# A Minibinder Against a Halobacterial Winged Helix-Turn-Helix Regulator

The surface covered by this binder lay across a helix, several strands and the adjoining loops of a winged helix-turn-helix transcriptional regulator from Halobacteria. It was rich in acidic side chains, interspersed with polar groups and small hydrophobic patches. The 65-residue minibinder met it with two helices. All structures and binding effects described here were computed, and none was measured.

Target sequence: MTVDLDRTDKAILHILQDDARNVTTEAIGKQVGLAASTVANRLSTLEDEGVIEGYTPVIDYETAGFEHHMLLVGTILEDDREQTIECIATVDNVISVTELMADTDNVHIELITQTQDRAEEAVAELNELGIEISNTGVVVAESGQSFNHFGEQYTK

Starting binder sequence: NEIKKVTRNIDLIYRLAVYQFRRLIRMLESGEDISPKRIRIIFRFLRNSARNLRILIRKLERLLQ

Structure prediction before any mutation:
């Protein structure tokens, strides 16, 4: 199900992508020409409709003491892929599960652990869930940017 | 430092490769029917691990020069 976003909704999303933690409804309102209370109502609506699924910090896990950051490429062999994905997401130290519409190499799993022993245990747990791993890579760097097609032109 | 990161990565990939190989041996010894697709994926993991280890070992050699 999709939601029809207006110009104001898009501007709010754009602003939040830059700094969700520190920006206030007053500051957003200033940028989009609305009262703070109207911005708050818009935010609640975006959250209730599932356009905003949540807020989470971006963490440097190595600095936080987690030295083993890896990406696993695997194949879900179980018939119920949706249930399998849900089970994978509950394995300790798994921080991301991405499913691809493909017959093989159809799941990518991001794993972060403090120890190599735990990484082995997590892989064993994934195997028990019916995932066969075809490749692994140690993550050495990540970079990205916020989605920039919500429309910078709607903010001041 | 970078040497420590490369050494840890070599050790991790090596351990996972040994684990999957031993798991394959246990599966073959169990007498259960194992799908050819599952076996092919495990072998692909072993081949990819060998390639990744070779790359990391060469990187470690360069860093120690």
């Amino acid at each position: 199900m999709t939601v029809d976003l207006d110009r104001t909704d898009k501007a709010i999303l754009h602003i939040l992508q830059d700094d969700a933690r520190n920006v206030t409804t007053e500051a957003i309102g200033k940028q989009v020409g609305l009262a703070a209370s109207t911005v708050a109502n818009r935010l609640s609506t975006l959250e209730d409709e599932g356009v905003i699924e949540g807020y989470t910090p971006v963490i440097d896990y190595e600095t936080a003491g987690f030295e083993h950051h890896m990406l696993l490429v695997g194949t879900i062999l179980e018939d119920d892929r949706e249930q399998t994905i849900e089970c994978i997401a509950t394995v300790d130290n798994v921080i991301s599960v991405t499913e691809l519409m493909a017959d093989t190499d159809n799941v990518h799993i991001e794993l972060i652990t403090q120890t190599q022993d735990r990484a082995e245990e997590a892989v064993a747990e994934l195997n028990e869930l019916g995932i066969e791993i075809s490749n692994t890579g140690v993550v050495v760097a990540e970079s990205g940017q916020s989605f920039n097609h919500f429309g910078e032109q709607y903010t001041k | 430092n970078e040497i420590k990161k490369v050494t840890r990565n070599i050790d991790l990939i090596y351990r996972l490769a040994v684990y999957q190989f031993r798991r394959l041996i246990r599966m073959l010894e169990s007498g259960e029917d194992i799908s050819p697709k599952r076996i092919r994926i495990i072998f692909r993991f072993l081949r990819n691990s060998a390639r990744n280890l070779r790359i990391l070992i060469r990187k470690l050699e360069r860093l120690l020069q």

The binder's first helix ran along the target helix that carries Q116, E120 and N127. Its second helix followed the target strand from E132 to T136 and reached the loop around D103. Each variant carried one mutation in the binder and was compared with the working design, the best sequence found up to that point.

## 1. L16K

For mutant L16K, predicted target binding was diminished. In the first helix, leucine had rested against target E120 and V123. The lysine variant adopted a different pose, in which the new side chain formed a salt bridge with target E78, hydrogen-bonded to Q83 and T84, and touched C87 and L129. A long, charged side chain apparently suited the original site poorly, and the starting sequence remained the working design.

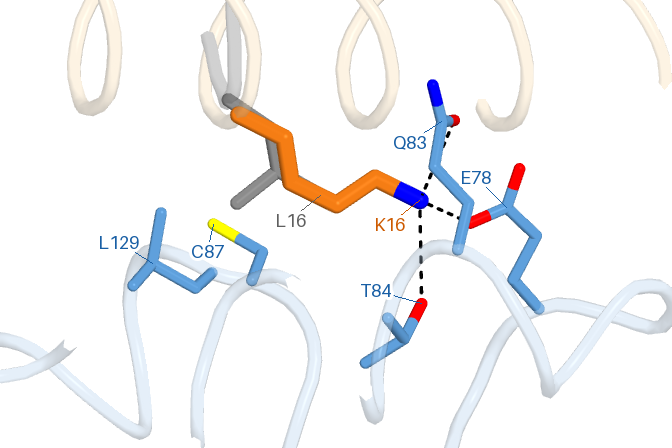
L16K beside target E78, Q83, T84, C87 and L129, with the old binder overlaid on the new pose (old side chain gray, new side chain orange, target residues blue). Throughout, dashed lines are the polar contacts of just the one model drawn; the text follows the consensus of the predictions, so the two can differ.

## 2. F45Y

The F45Y substitution enhanced predicted affinity for the target. In the second helix, phenylalanine had lain along the target strand from I133 to T136. Tyrosine kept that footprint and added a hydrogen bond to T136, a likely source of the gain. The first helix also adjusted: binder I13 met target T136 and V138, and binder L12 reached H68, although a few other contacts lapsed. F45Y entered the working design.

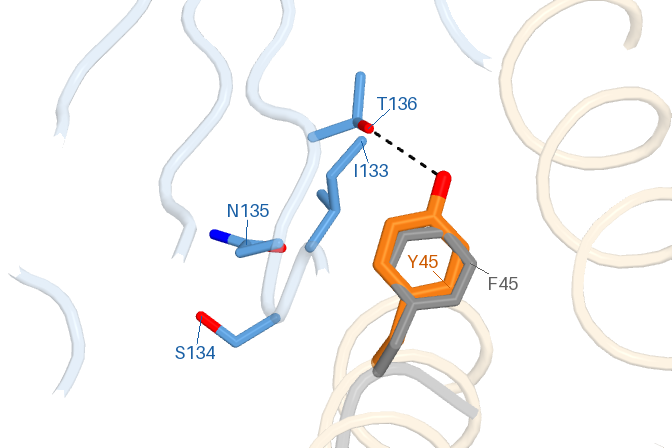
F45Y with target I133, S134, N135 and T136.

## 3. N48I

One would expect the N48I variant to bind the target more weakly than the working design. This second-helix asparagine had hydrogen-bonded to the backbone of target S134 while leaning against N135. Isoleucine retained the N135 contact, but its hydrocarbon side chain could not form the bond, which probably contributed to the decline. Salt bridges to target E62 and D103 also disappeared, and the mutation was dropped.

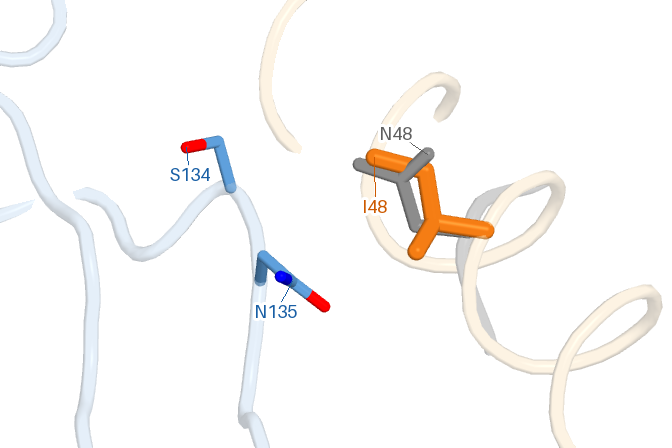
N48I with target S134 and N135.

## 4. N48D

In mutant N48D, computed binding was reduced, and asparagine was retained. Aspartate only grazed target S134 and N135. Although nearly the same shape as asparagine, it lacks the amide hydrogens that can be donated to a backbone carbonyl. Binder R44 gained a hydrogen bond to S134, while binder N52 lost one to N135. Both replacements at position 48 thus pointed to a need for a hydrogen-bond donor.

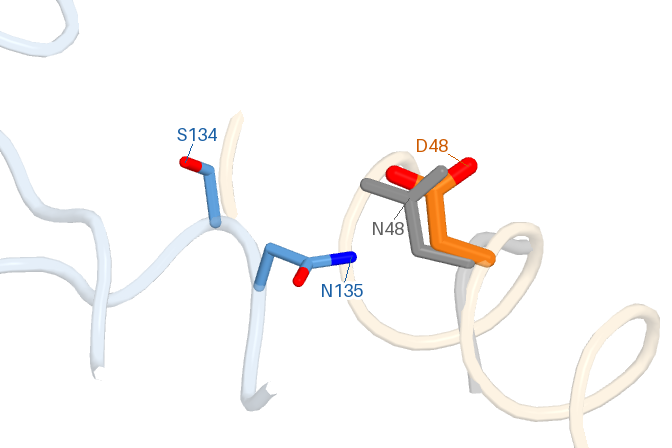
N48D with target S134 and N135.

## 5. D11S

The D11S substitution raised modelled affinity and was carried forward alongside F45Y. Aspartate in the first helix had touched target Q116 and hydrogen-bonded to it. Serine kept the bond with a smaller, neutral side chain. Since no new contact appeared, the benefit may have come from removing a negative charge near a target helix that bears D117 and E120.

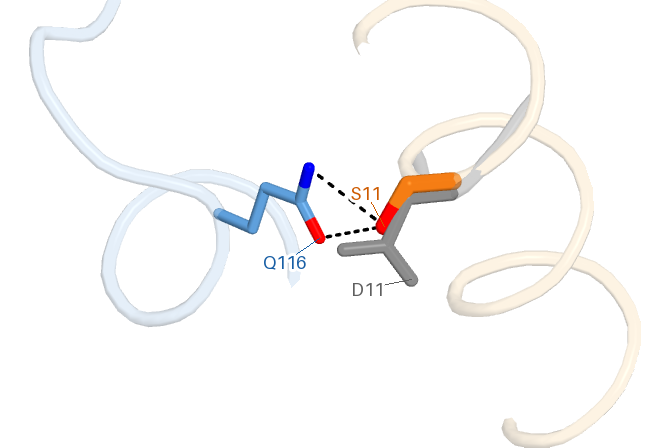
D11S with target Q116.

## 6. R15Y

The R15Y variant was expected to bind less tightly than the working design. From the first helix, arginine had lain against target Q116 and formed salt bridges with D117 and E120. Tyrosine merely brushed Q116 and E120. Binder L16 gained contacts with target V123 and T136, but these apparently could not make up for the lost charge pairing. Arginine stayed.

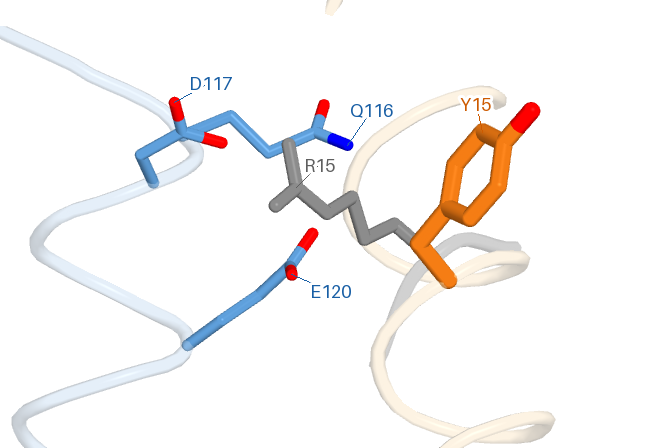
R15Y with target Q116, D117 and E120.

## 7. L16Y

Predicted binding fell sharply for mutant L16Y, which was discarded. Leucine had been touching target E120, whereas the tyrosine variant could not be placed reliably on the target, so its contacts offered no explanation. Taken with the lysine result, this suggested that the site tolerated a compact hydrophobic side chain better than a longer one with a polar end.

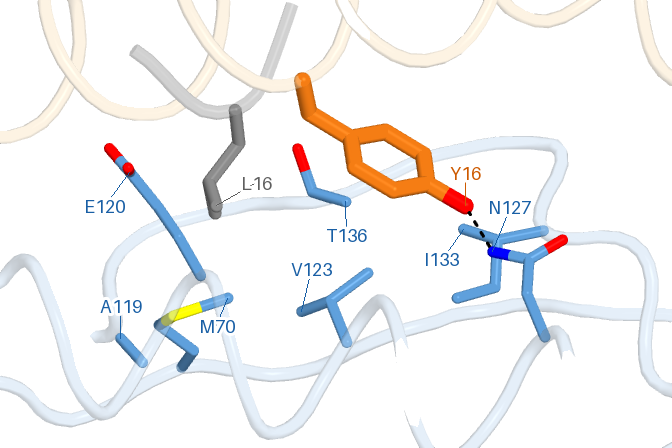
L16Y with target M70, A119, E120, V123, N127, I133 and T136.

## 8. R44K

The R44K substitution was essentially neutral with respect to predicted affinity. Arginine in the second helix had formed a salt bridge with D105 in a target loop. Lysine maintained it and also touched target S134. Either flexible, positive side chain seemed adequate here, and the working design was unchanged.

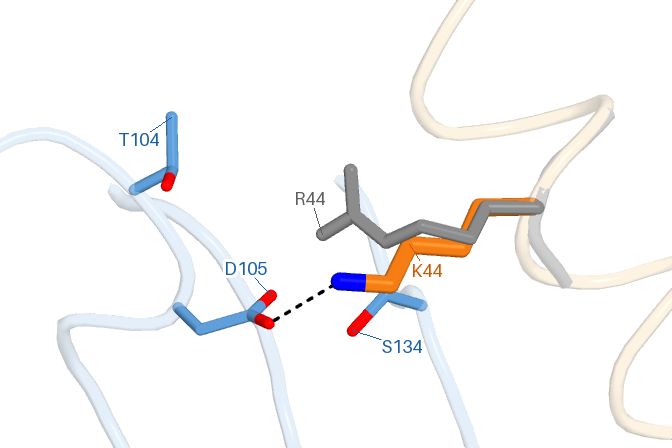
R44K with target T104, D105 and S134.

## 9. I42V

One would expect the I42V variant to bind about as tightly as the working design. Isoleucine in the second helix had rested against target E132, and valine, one carbon smaller, scarcely reached it. That contact appeared to contribute little, but trimming it brought no advantage, so isoleucine remained.

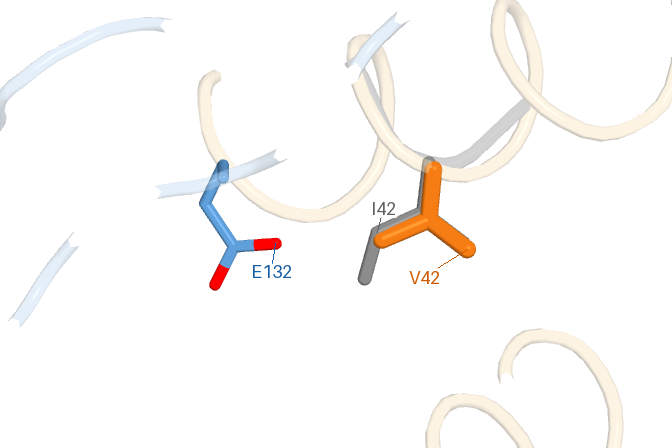
I42V with target E132.

## 10. R23N

For mutant R23N, predicted binding was greatly diminished. Arginine in the first helix had extended along target N127 to form a salt bridge with E132. Asparagine, short and uncharged, lost the bridge and made only marginal contact with N127. More distant salt bridges to target E62 and D103 vanished too, suggesting that the arginine helped seat the whole binder. The mutation was rejected.

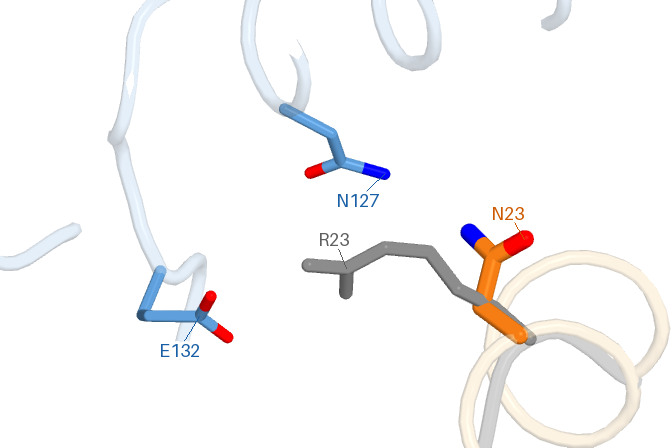
R23N with target N127 and E132.

## 11. Y45Q

The Y45Q substitution markedly reduced computed affinity, and tyrosine was kept. Glutamine still touched target I133 and S134 but gave up the ring's contacts with N135 and T136, including the hydrogen bond. Binder I13 and N52 also lost interactions with T136. The ranking of tyrosine over phenylalanine over glutamine suggested that the broad aromatic surface was the main requirement, with the hydroxyl a useful addition.

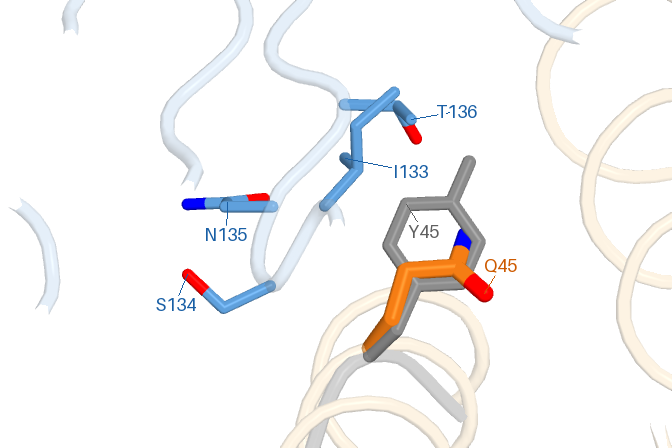
Y45Q with target I133, S134, N135 and T136.

## 12. F21L

The F21L variant was predicted to bind about as well as the working design and was not adopted. Neither side chain at this first-helix position made persistent contact with the target. Exchanging one hydrophobic residue for another away from the interface would be expected to matter little, provided the binder's fold held.

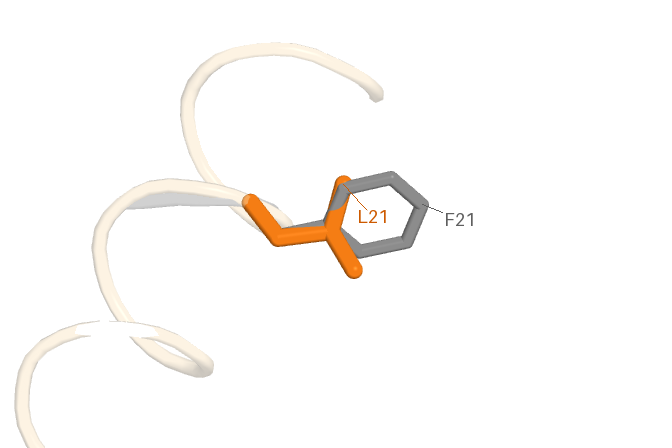
F21L, with no target residue near enough to be drawn.

## 13. R15F

In mutant R15F, modelled binding was weakened, so arginine again remained. Like tyrosine, phenylalanine only skimmed target Q116 and E120 and could not replace the salt bridges to D117 and E120. The agreement between rings with and without a hydroxyl supported the inference that this acidic patch favored a positive charge.

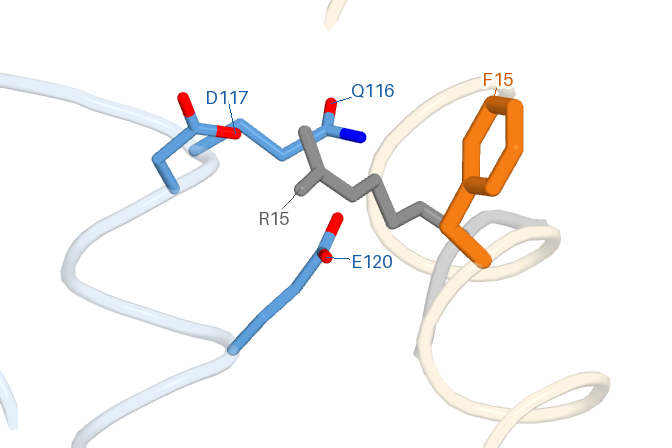
R15F with target Q116, D117 and E120.

## 14. S11T

The S11T substitution left predicted affinity about the same. Threonine preserved serine's hydrogen bond to target Q116, and binder R8 gained a backbone hydrogen bond to the same residue. The extra methyl group was tolerated, consistent with a preference for a small, neutral hydroxyl side chain. Serine stayed in the working design.

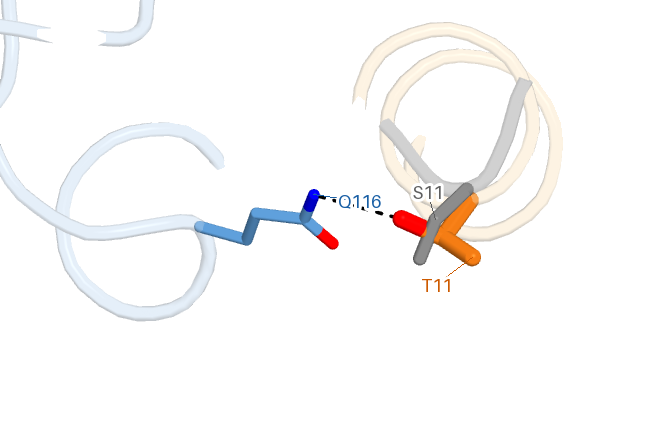
S11T with target Q116.

## 15. K37Y

One would expect the K37Y variant to match the working design in binding. Lysine in the second helix had touched target L77 and engaged D103 through a salt bridge and a hydrogen bond to its backbone. Tyrosine gave up the bridge, kept the other interactions, and added contact with target T75 and a hydrogen bond to T104. These gains plausibly offset the lost charge, and lysine was retained.

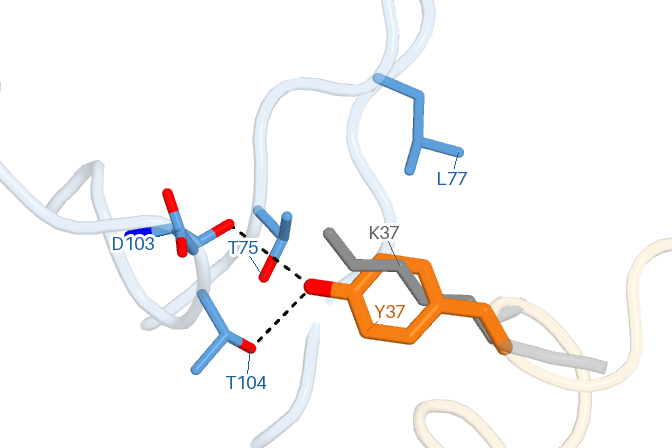
K37Y with target T75, L77, D103 and T104.

## 16. L12I

For mutant L12I, computed binding was preserved. Leucine in the first helix had nestled among target H68, M70 and Q116. Isoleucine kept only the Q116 contact, while binder L16 gained one with target V123. A hydrophobic residue of the same size apparently sufficed despite its different branching. The working design kept leucine.

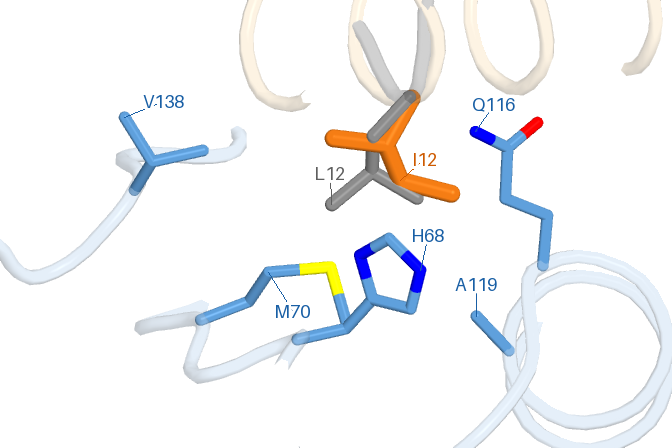
L12I with target H68, M70, Q116, A119 and V138.

## 17. L12F

The L12F substitution greatly lowered predicted affinity and was rejected. Phenylalanine retained target M70 and Q116 and reached A119, but lost H68. Since isoleucine had lost H68 without penalty, bulk was the likelier cause. The ring may have displaced the first helix: despite gains elsewhere, binder I13 left target T136 and V138, and binder R8 lost its salt bridge with E62.

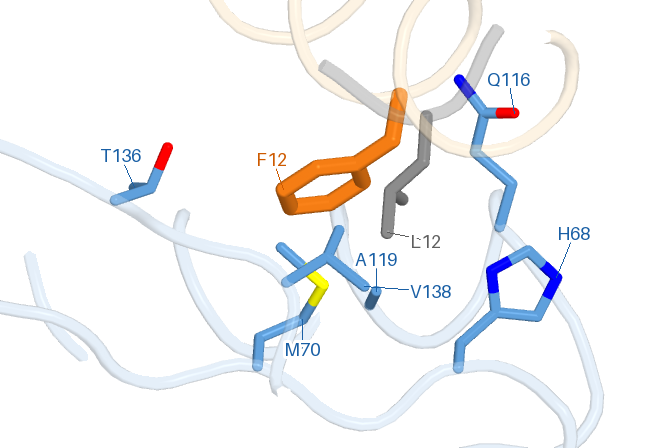
L12F with target H68, M70, Q116, A119, T136 and V138.

## 18. R23L

The R23L variant was expected to bind far more weakly than the working design. Leucine hardly reached target N127 and could form no salt bridge with E132, and binder Q20 lost its hydrogen bond to N127. Polar and hydrophobic replacements had now fared similarly, implying that arginine's reach and charge were what mattered. Arginine was kept.

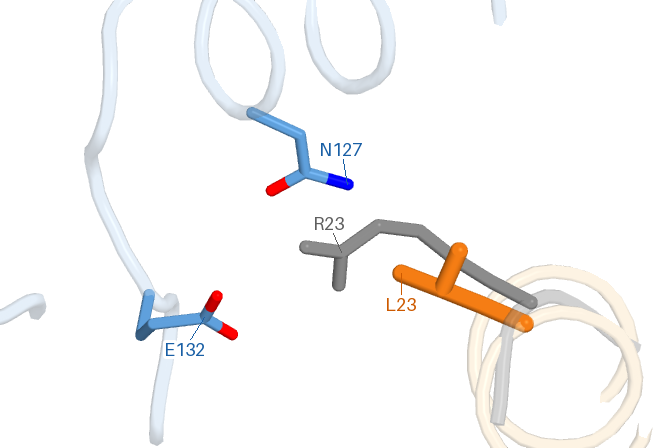
R23L with target N127 and E132.

## 19. K5R

In mutant K5R, predicted binding was essentially unchanged. Lysine near the start of the first helix had formed a salt bridge with target E62. Arginine kept the bridge and lay more closely against that residue. Either positive side chain seemed to serve, and the mutation was not carried forward.

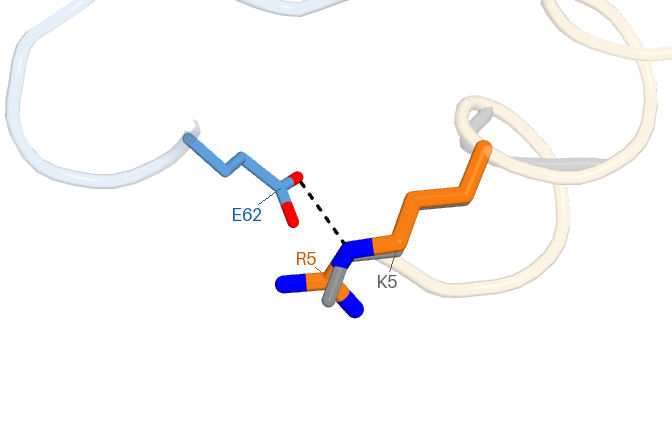
K5R with target E62.

## The Final Design and the Target's Preferences

The best design was D11S+F45Y. It ranked far above the starting binder in predicted binding, and its interface was modelled with confidence.

Final binder sequence: NEIKKVTRNISLIYRLAVYQFRRLIRMLESGEDISPKRIRIIFRYLRNSARNLRILIRKLERLLQ

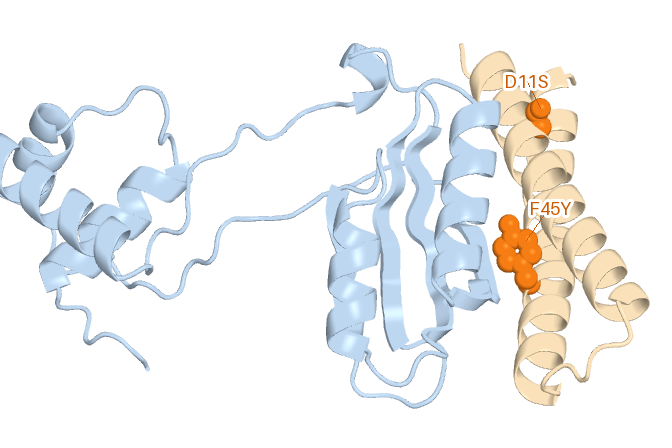
The final complex, with the target pale blue, the binder pale orange and the side chains changed by D11S+F45Y shown as orange spheres.

The predictions favored positive charges placed against the target's acidic groups, above all binder R23 against E132 and binder R15 against D117 and E120. Lysine and arginine served equally at binder positions 5 and 44, facing target E62 and D105. Binder position 11, beside target Q116, did better with a small hydroxyl side chain than with aspartate.

Along the target strand from I133 to T136, the predictions favored an aromatic ring at binder position 45, preferably tyrosine, and asparagine at position 48 to bond with the S134 backbone. Medium-sized aliphatic residues suited the first helix, with leucine or isoleucine at position 12 and leucine at 16. Binder positions 21, 37 and 42 tolerated the replacements tried.

The changes to avoid, according to the predictions, were uncharged replacements for R15 or R23, bulky rings at 12 or 16, lysine at 16, removal of the ring at 45, and loss of the hydrogen-bond donor at 48.